User: The target is a DinB-like domain-containing protein from the Terrabacteria group.

Target sequence: MTVDDLQTLVTDYNRGVAEVDSVIAAVPAALMDASIDGEWSPRMVIHHLADSETNSYVRLRRLLAEESGTTIQGYDEARWAKAPELGYESAPIEESLAVFRAVRAASSAVLARLSLEDFSRRGVHTDSGDYSLQDWLRIYAAHALEHADQIRRAATN

Starting minibinder: MLDDLDLSDPDVRYLHHSGADDSQARLRFIRRAREKGATDEEADELRAAFERDRLAFVRLAAAVLARLRRAR

In silico complex, binder last:
């Protein structure tokens, strides 16, 4: 990974909250629960953003503070979305947005303290194996932007 | 398992890790592959692998990516 690649990924990571906020503001109330092509509705995506971001929070800190080869626990996102007690289909979105924003802000501050060398730190993901901080950044830099696009697409149909 | 995937390819590596947790990432891959010229047969094979076996999906997706790159 080059310094330019790192700067691009951090820029994408840092604009994720603004992109999500922008698309949510544009969702008509009637389309908050709309679904296309088997994809989650805007409401479900928003609750997923909180849960995914919370998992990302712990993963980032394990990669930085724990020994090389630390366990990066995978989870079944679809199963979480289907658990009725987690409220994906009907719960108000405000608490999940607050979690997403707070976690992203805290992790952005951590990223601002890192050098290129730090991105070679590694753990082992329980499902996909060798997992570096570079992998973490590549995933989470894209994640909010991809879900913002998902919300946008659901809200225009 | 990991030895059959070209994990030096950033796009394969991204899909391998993001697809481990995220069924929505797999659906998104199929949609974007179709936009870039994946065939109906390729999309059907990807959909068939989707719920059956994550690694089968990732291997097939990597092959589709390689074909789409060669076609450009």
């Amino acid at each position: 990974m080059t310094v330019d690649d790192l700067q691009t990924l951090v820029t994408d990571y840092n604009r994720g909250v603004a992109e999500v906020d922008s698309v949510i503001a544009a969702v008509p109330a009637a389309l908050m629960d709309a679904s296309i092509d088997g994809e989650w509705s805007p409401r479900m995506v928003i609750h997923h953003l909180a849960d995914s971001e919370t998992n990302s929070y712990v993963r980032l800190r394990r990669l930085l503070a724990e020994e090389s080869g630390t366990t990066i626990q995978g989870y079944d996102e679809a199963r979480w979305a289907k658990a009725p007690e987690l409220g994906y289909e009907s719960a108000p979105i405000e608490e999940s947005l607050a979690v997403f924003r707070a976690v992203r802000a805290a992790s952005s501050a951590v990223l601002a303290r890192l050098s290129l060398e730090d991105f070679s730190r590694r753990g082992v993901h329980t499902d996909s194996g060798d997992y570096s901080l570079q992998d973490w950044l590549r995933i989470y830099a894209a994640h909010a932007l991809e879900h913002a696009d998902q919300i946008r697409r659901a809200a225009t149909n | 398992m990991l030895d059959d995937l070209d994990l030096s390819d950033p796009d394969v590596r991204y899909l391998h890790h993001s697809g481990a947790d995220d069924s929505q990432a797999r659906l998104r891959f199929i949609r974007r592959a179709r936009e870039k010229g994946a065939t109906d047969e390729e999309a059907d094979e990807l959909r068939a692998a989707f719920e059956r076996d994550r690694l089968a999906f990732v291997r097939l997706a990597a092959a589709v990516l390689a074909r789409l790159r060669r076609a450009r």

Advisor: All structures and outcomes discussed here are computed predictions, plausible but not confirmed by measurement.

User: What do Gln24Met and Arg31Gln do to the binder?

Advisor: This candidate ranks far worse than the start. In helix 2, Met24 still lies against target Trp40 but loses glutamine's hydrogen bonds to that residue's backbone and to target Gln150. Gln31 gives up salt bridges to target Glu39 and Asp149. Either polar loss could be responsible.

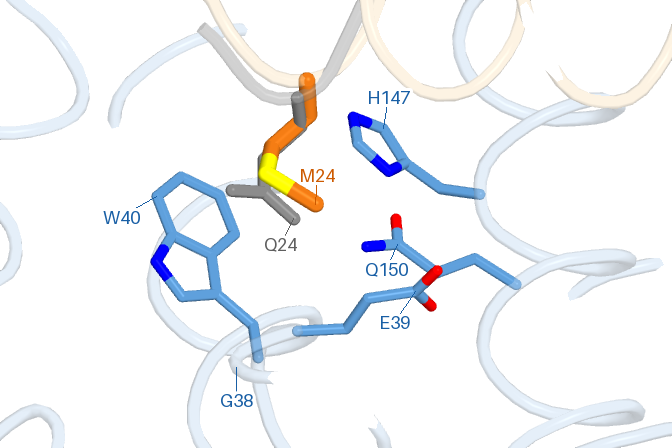
Gln24Met near target Trp40 and Gln150, with the old side chain gray, the new one orange and target residues blue. Here and below, any dashes link polar atoms that lie close in one sampled model; some don't hold up in repeat predictions, and the text doesn't count them.

User: What about Tyr14Phe, His16Arg, Arg32Lys and Leu55Ala?

Advisor: Together they rank worse than the start. In binder helix 1, Phe14 and Arg16 preserve the earlier contacts, while position 55 has no lasting contact either way. Lys32 keeps its positive charge but loses the salt bridges to target Glu146 and Asp149, perhaps because lysine has less reach than arginine.

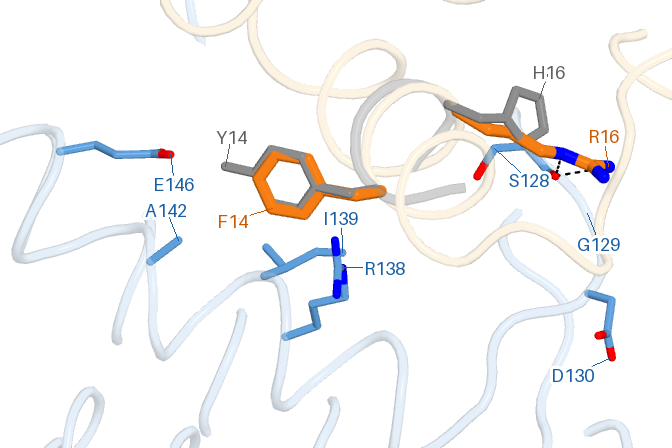
Tyr14Phe and His16Arg with target Ser128, Arg138, Ile139 and Ala142.

User: How do His17Arg, Asp22Gln, Arg31Glu and Arg32Lys fare?

Advisor: They rank far worse, so the start remains the best design so far. Arg17 gains a salt bridge to target Asp135 but loses histidine's fit against target Ser128 and Tyr131. Gln22 still touches target Glu77. Binder positions 31 and 32 lose their salt bridges, and Glu31 puts a negative charge near an acidic surface, which probably adds to the cost.

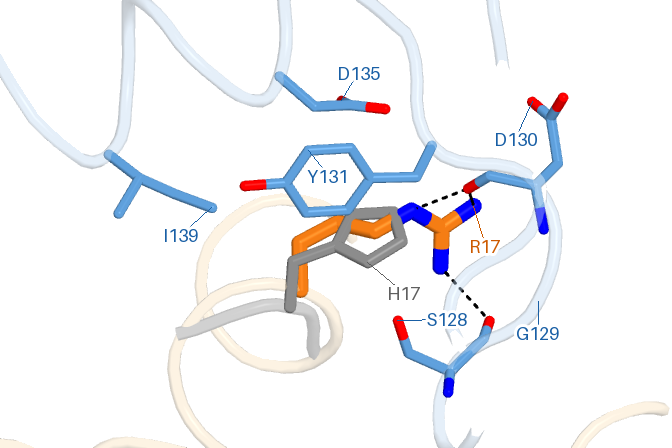
His17Arg among target Ser128, Asp130, Tyr131 and Asp135.

User: What happens with Ala20Val and Leu55Phe?

Advisor: The candidate ranks better than the start, and both edits carry forward. Where alanine only grazed the surface, Val20 in helix 1 rests against target Asp127 and Ser128. Phe55 reaches target Asp127 from helix 4, and binder Arg54 gains a salt bridge to that aspartate. The larger side chains seem to fill spare room around this loop, though their contributions cannot be separated.

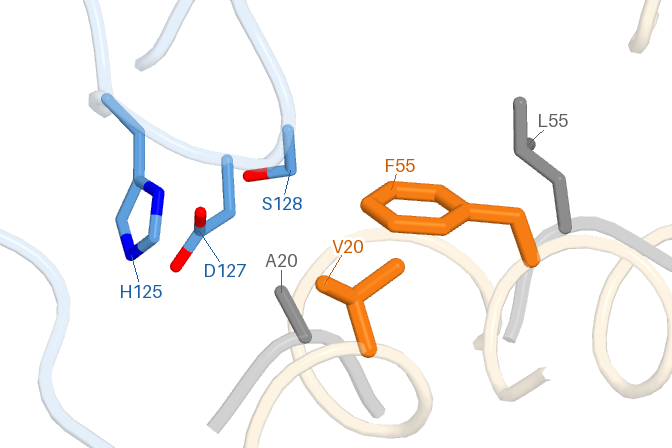
Ala20Val and Leu55Phe beside target His125, Asp127 and Ser128.

User: And His17Leu with Val20Trp?

Advisor: That pair ranks worse than the best design so far. Leu17 touches target Asp135 and Ile139 but cannot replace histidine's hydrogen bonds to target Ser128 and the Asp130 backbone. Trp20 keeps valine's partners, yet target Asp127 loses its salt bridge with binder Arg54 and its contact with binder Phe55, possibly through crowding.

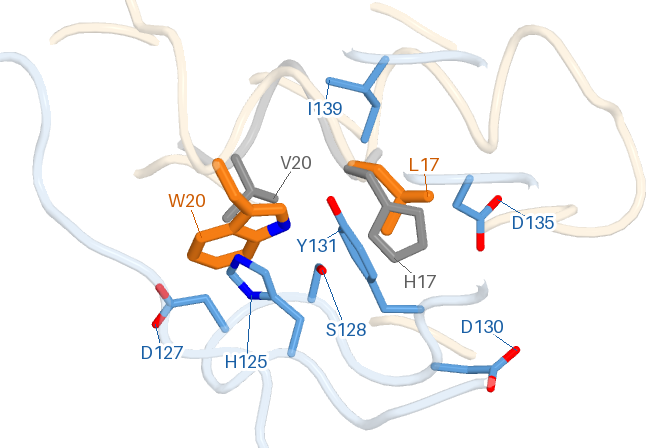
His17Leu and Val20Trp with target Asp127, Ser128, Asp135 and Ile139.

User: What comes of Tyr14Phe and Arg32Met?

Advisor: The result ranks worse. Phe14 sits against target Arg138, Ile139 and Ala142 just as tyrosine does. Uncharged Met32 loses the salt bridge to target Glu146, which looks the likelier cause.

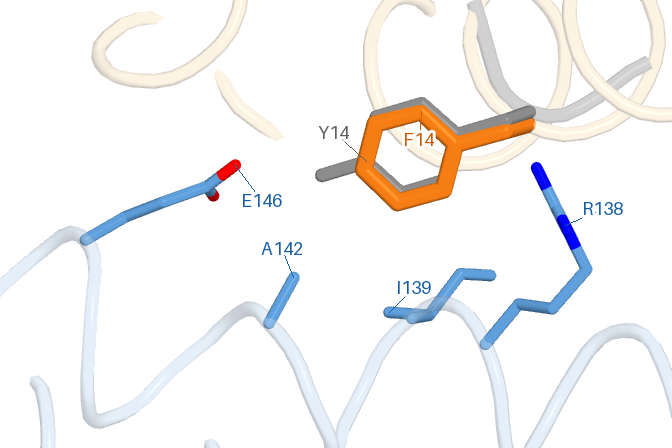
Tyr14Phe beside target Arg138, Ile139 and Ala142.

User: Suppose the edits are Arg13Pro, Arg28Trp, Arg32Tyr and Arg54Lys.

Advisor: This candidate ranks far worse. It cannot be placed reliably on the target, so its contacts are unknown. The replaced arginines formed salt bridges with target Asp130, Asp135, Glu146 and Asp127. Removing so much charge pairing is probably costly, and proline may also distort helix 1.

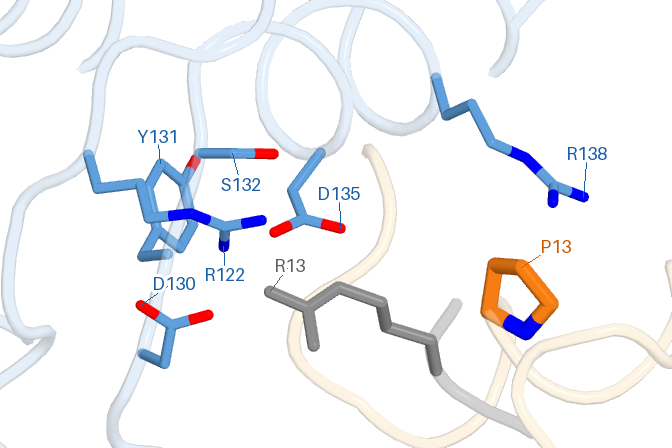
Arg13Pro, overlaid on the earlier design's pose, near target Asp130 and Asp135.

User: How about Arg13Trp, Val20Ile, Asp21Tyr and Phe55Met?

Advisor: These also rank far worse. Trp13 lies against target Asp135 and Ile139 without arginine's salt bridges. Tyr21 touches target Asp127 but loses the salt bridge to target Arg59 and the hydrogen bond to target His125. Neither Ile20 nor Met55 holds a lasting contact. Aromatic bulk appears a poor substitute for the polar pairings.

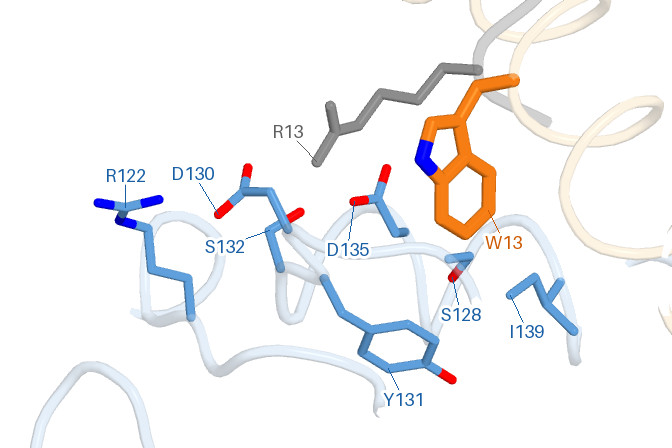
Arg13Trp with target Asp130, Asp135 and Ile139.

User: Where do Asp21Val and Arg54Lys land?

Advisor: They rank far worse than the best design so far. Val21 meets target Asp127 but has no polar group for target Arg59 or His125, and Lys54 loses the salt bridge to Asp127. A regained bridge between binder Arg31 and target Asp149 apparently cannot compensate.

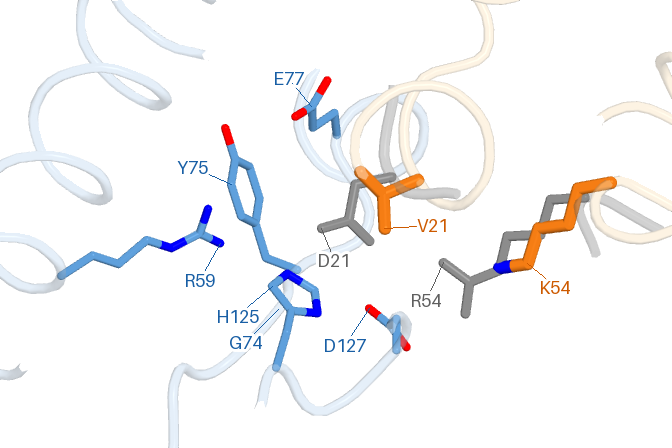
Asp21Val and Arg54Lys near target Arg59, His125 and Asp127.

User: What is the effect of Arg13Tyr and His17Phe?

Advisor: The pair ranks far worse. Tyr13 hydrogen bonds to target Asp135, but the salt bridges to that residue and target Asp130 disappear. Phe17 keeps a ring against target Tyr131 while losing histidine's hydrogen bonds. This suggests that the patch needs charge and polar atoms as well as shape.

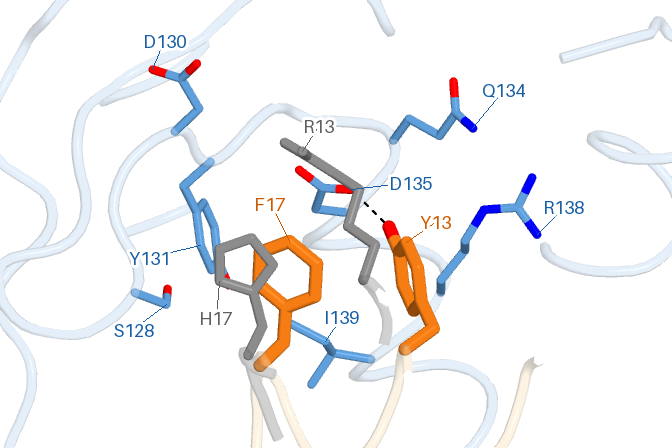
Arg13Tyr and His17Phe among target Asp130, Tyr131 and Asp135.

User: And Val20Ile, Asp21Glu, Ser23Gly and Gln24Lys?

Advisor: That combination ranks far worse. Ile20 keeps valine's contacts, and Glu21 still pairs with target Arg59 and His125. Lys24, however, loses the hydrogen bonds to target Gln150 and the Trp40 backbone, while binder Leu27 and Arg31 let go of target Glu39. Ser23 made little contact, but glycine there may loosen helix 2.

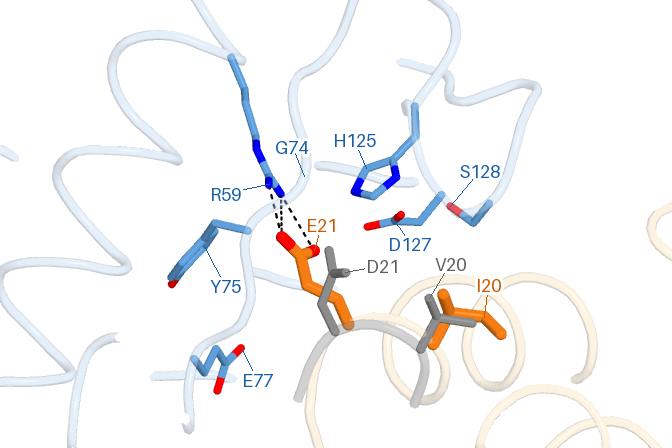
Val20Ile and Asp21Glu with target Arg59, His125, Asp127 and Ser128.

User: What follows from Arg13Asp, Val20Leu, Asp21Glu and Arg54Glu?

Advisor: The candidate ranks far worse. Asp13 finds a salt bridge to target Arg138 but sits close to negatively charged target Asp135, and Glu54 loses the bridge to target Asp127. Leu20 and Glu21 retain their main partners, so the charge reversals are the likeliest explanation.

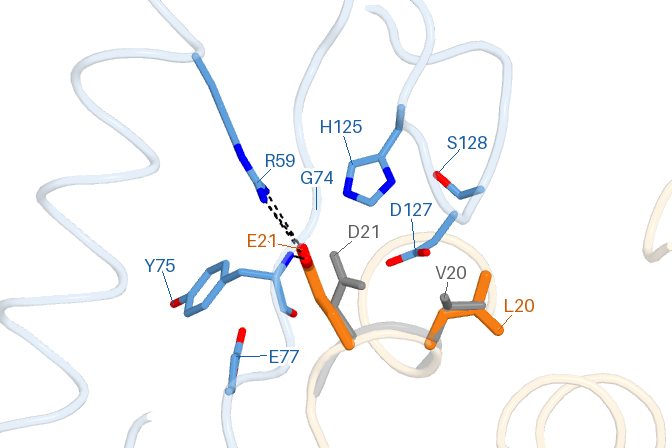
Val20Leu and Asp21Glu beside target Arg59, Tyr75, His125 and Asp127.

User: How do Pro10Val, Asp21Glu, Gln24Asn and Arg28Ala compare?

Advisor: They rank far worse, and the placement is too uncertain to read new contacts. Binder Pro10 only brushed target Arg138. Alanine cannot keep binder Arg28's salt bridge to target Glu146, and the shorter Asn24 might miss glutamine's partners, but these explanations are tentative.

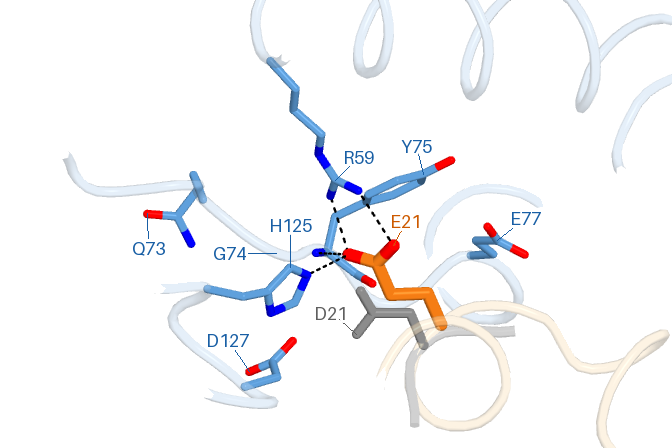
Asp21Glu near target Arg59, Glu77 and His125.

User: What about His17Leu with Arg31Ala?

Advisor: Against the best design so far, this ranks far worse. Leu17 retains only the contact with target Asp135, again losing histidine's hydrogen bonds. Ala31 loses the salt bridge to target Glu39 and the contact with target Arg153. Losses on both helices probably contribute.

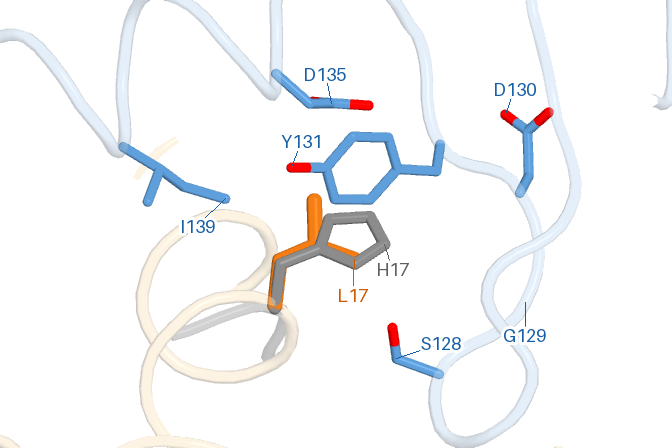
His17Leu among target Ser128, Asp130, Tyr131 and Asp135.

User: What happens with Tyr14Phe, Asp21Asn, Leu27Arg and Phe55Tyr?

Advisor: This candidate ranks better and becomes the best design so far, with all four edits kept. Asn21 gives up the salt bridge to target Arg59 but hydrogen bonds to target His125 and Ser128, and no longer puts a negative charge beside target Asp127. Tyr55's hydroxyl bonds to that aspartate's backbone. Phe14 keeps tyrosine's contacts, while Arg27 leaves target Glu39 and only skims target Asp37 and Gly38.

Binder Gln24 loses its hydrogen bond to target Trp40, and binder Arg31 its bridge to target Glu39. The gains around target Asp127 plausibly outweigh these losses, though no single edit can be credited.

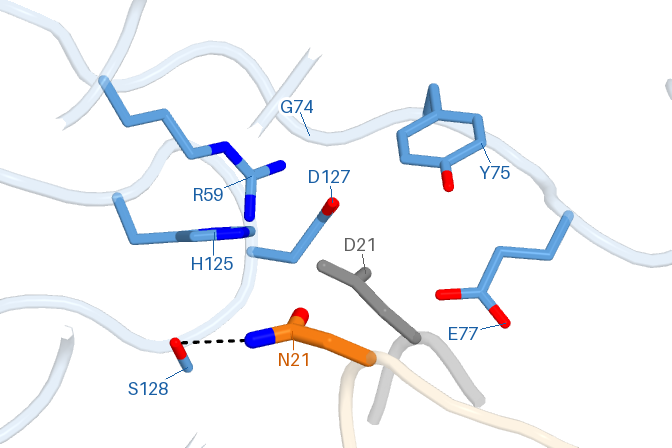
Asp21Asn with target Arg59, His125, Asp127 and Ser128.

User: How does that design respond to Arg13Gly and His17Arg?

Advisor: It ranks far worse, with no dependable placement on the target. Glycine removes the side chain that bridged target Asp130 and Asp135 and may destabilize helix 1. Arg17 may fit poorly where histidine sat against target Ser128 and Tyr131.

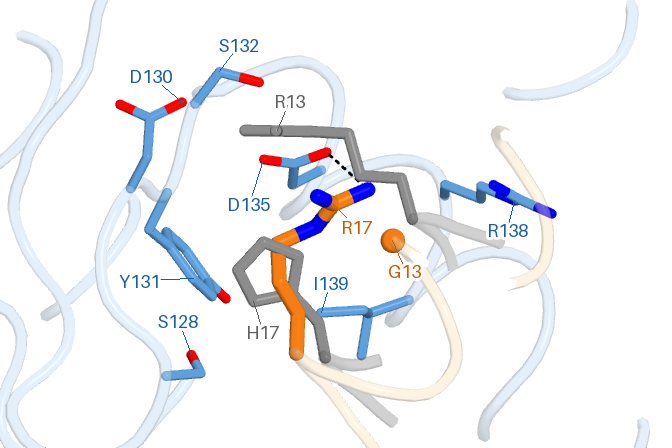
Arg13Gly and His17Arg near target Ser128, Asp130 and Asp135.

User: And Arg13His with His17Tyr?

Advisor: These rank far worse too, and neither is kept. The predicted arrangement is again unreliable, so only the old contacts offer clues. His13 is shorter than arginine and mostly neutral, probably a weaker partner for target Asp130 and Asp135, while Tyr17 may be too long to reproduce histidine's hydrogen bonds.

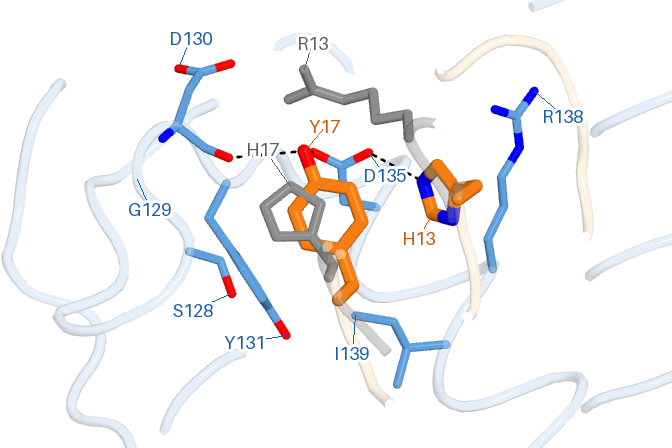
Arg13His and His17Tyr with target Ser128, Asp130, Tyr131 and Asp135.

User: Which design comes out best overall?

Advisor: It is the one carrying Tyr14Phe, Ala20Val, Asp21Asn, Leu27Arg and Leu55Tyr relative to the start. It ranks better than the starting design, and its interface is predicted with confidence.

Final sequence: MLDDLDLSDPDVRFLHHSGVNDSQARRRFIRRAREKGATDEEADELRAAFERDRYAFVRLAAAVLARLRRAR

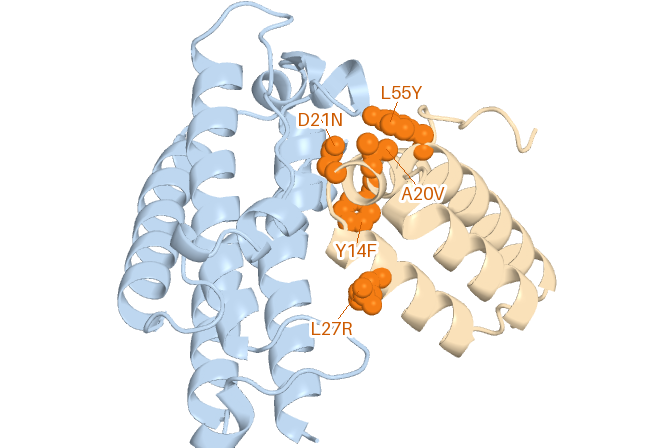
The whole final complex, with the target pale blue, the binder pale orange and side chains that differ from the start as orange spheres.

User: What does this target want from a binder?

Advisor: The predictions favor arginines facing its acidic patches, and a close, hydrogen-bonded fit along the target stretch from His125 to Asp135. On binder helix 1, that means Arg13 for target Asp130 and Asp135, and the polar ring of His17 for target Ser128, Asp130 and Tyr131. Every candidate replacing either ranks worse, though always with other edits present. Binder His16 adds a hydrogen bond to the target's Ser128 backbone, and either aromatic ring tried at position 14 covers target Arg138, Ile139 and Ala142.

Around target Asp127, the favored binder combination is a compact valine at 20, a neutral hydrogen-bonding asparagine at 21, arginine at 54 and tyrosine at 55. On helix 2, the predictions favor keeping Gln24 for target Trp40 and Gln150, and Arg28 for target Glu146. Binder Arg31 and Arg32 also seem worth retaining, although their salt bridges are absent from the final interface.

The predictions disfavor designs that turn these arginines into acids, trade hydrogen-bonding side chains for hydrophobic ones, or put glycine or proline at the helical sites tried. Even lysine is a doubtful substitute for arginine, since it fails to hold the modelled salt bridges at binder positions 32 and 54.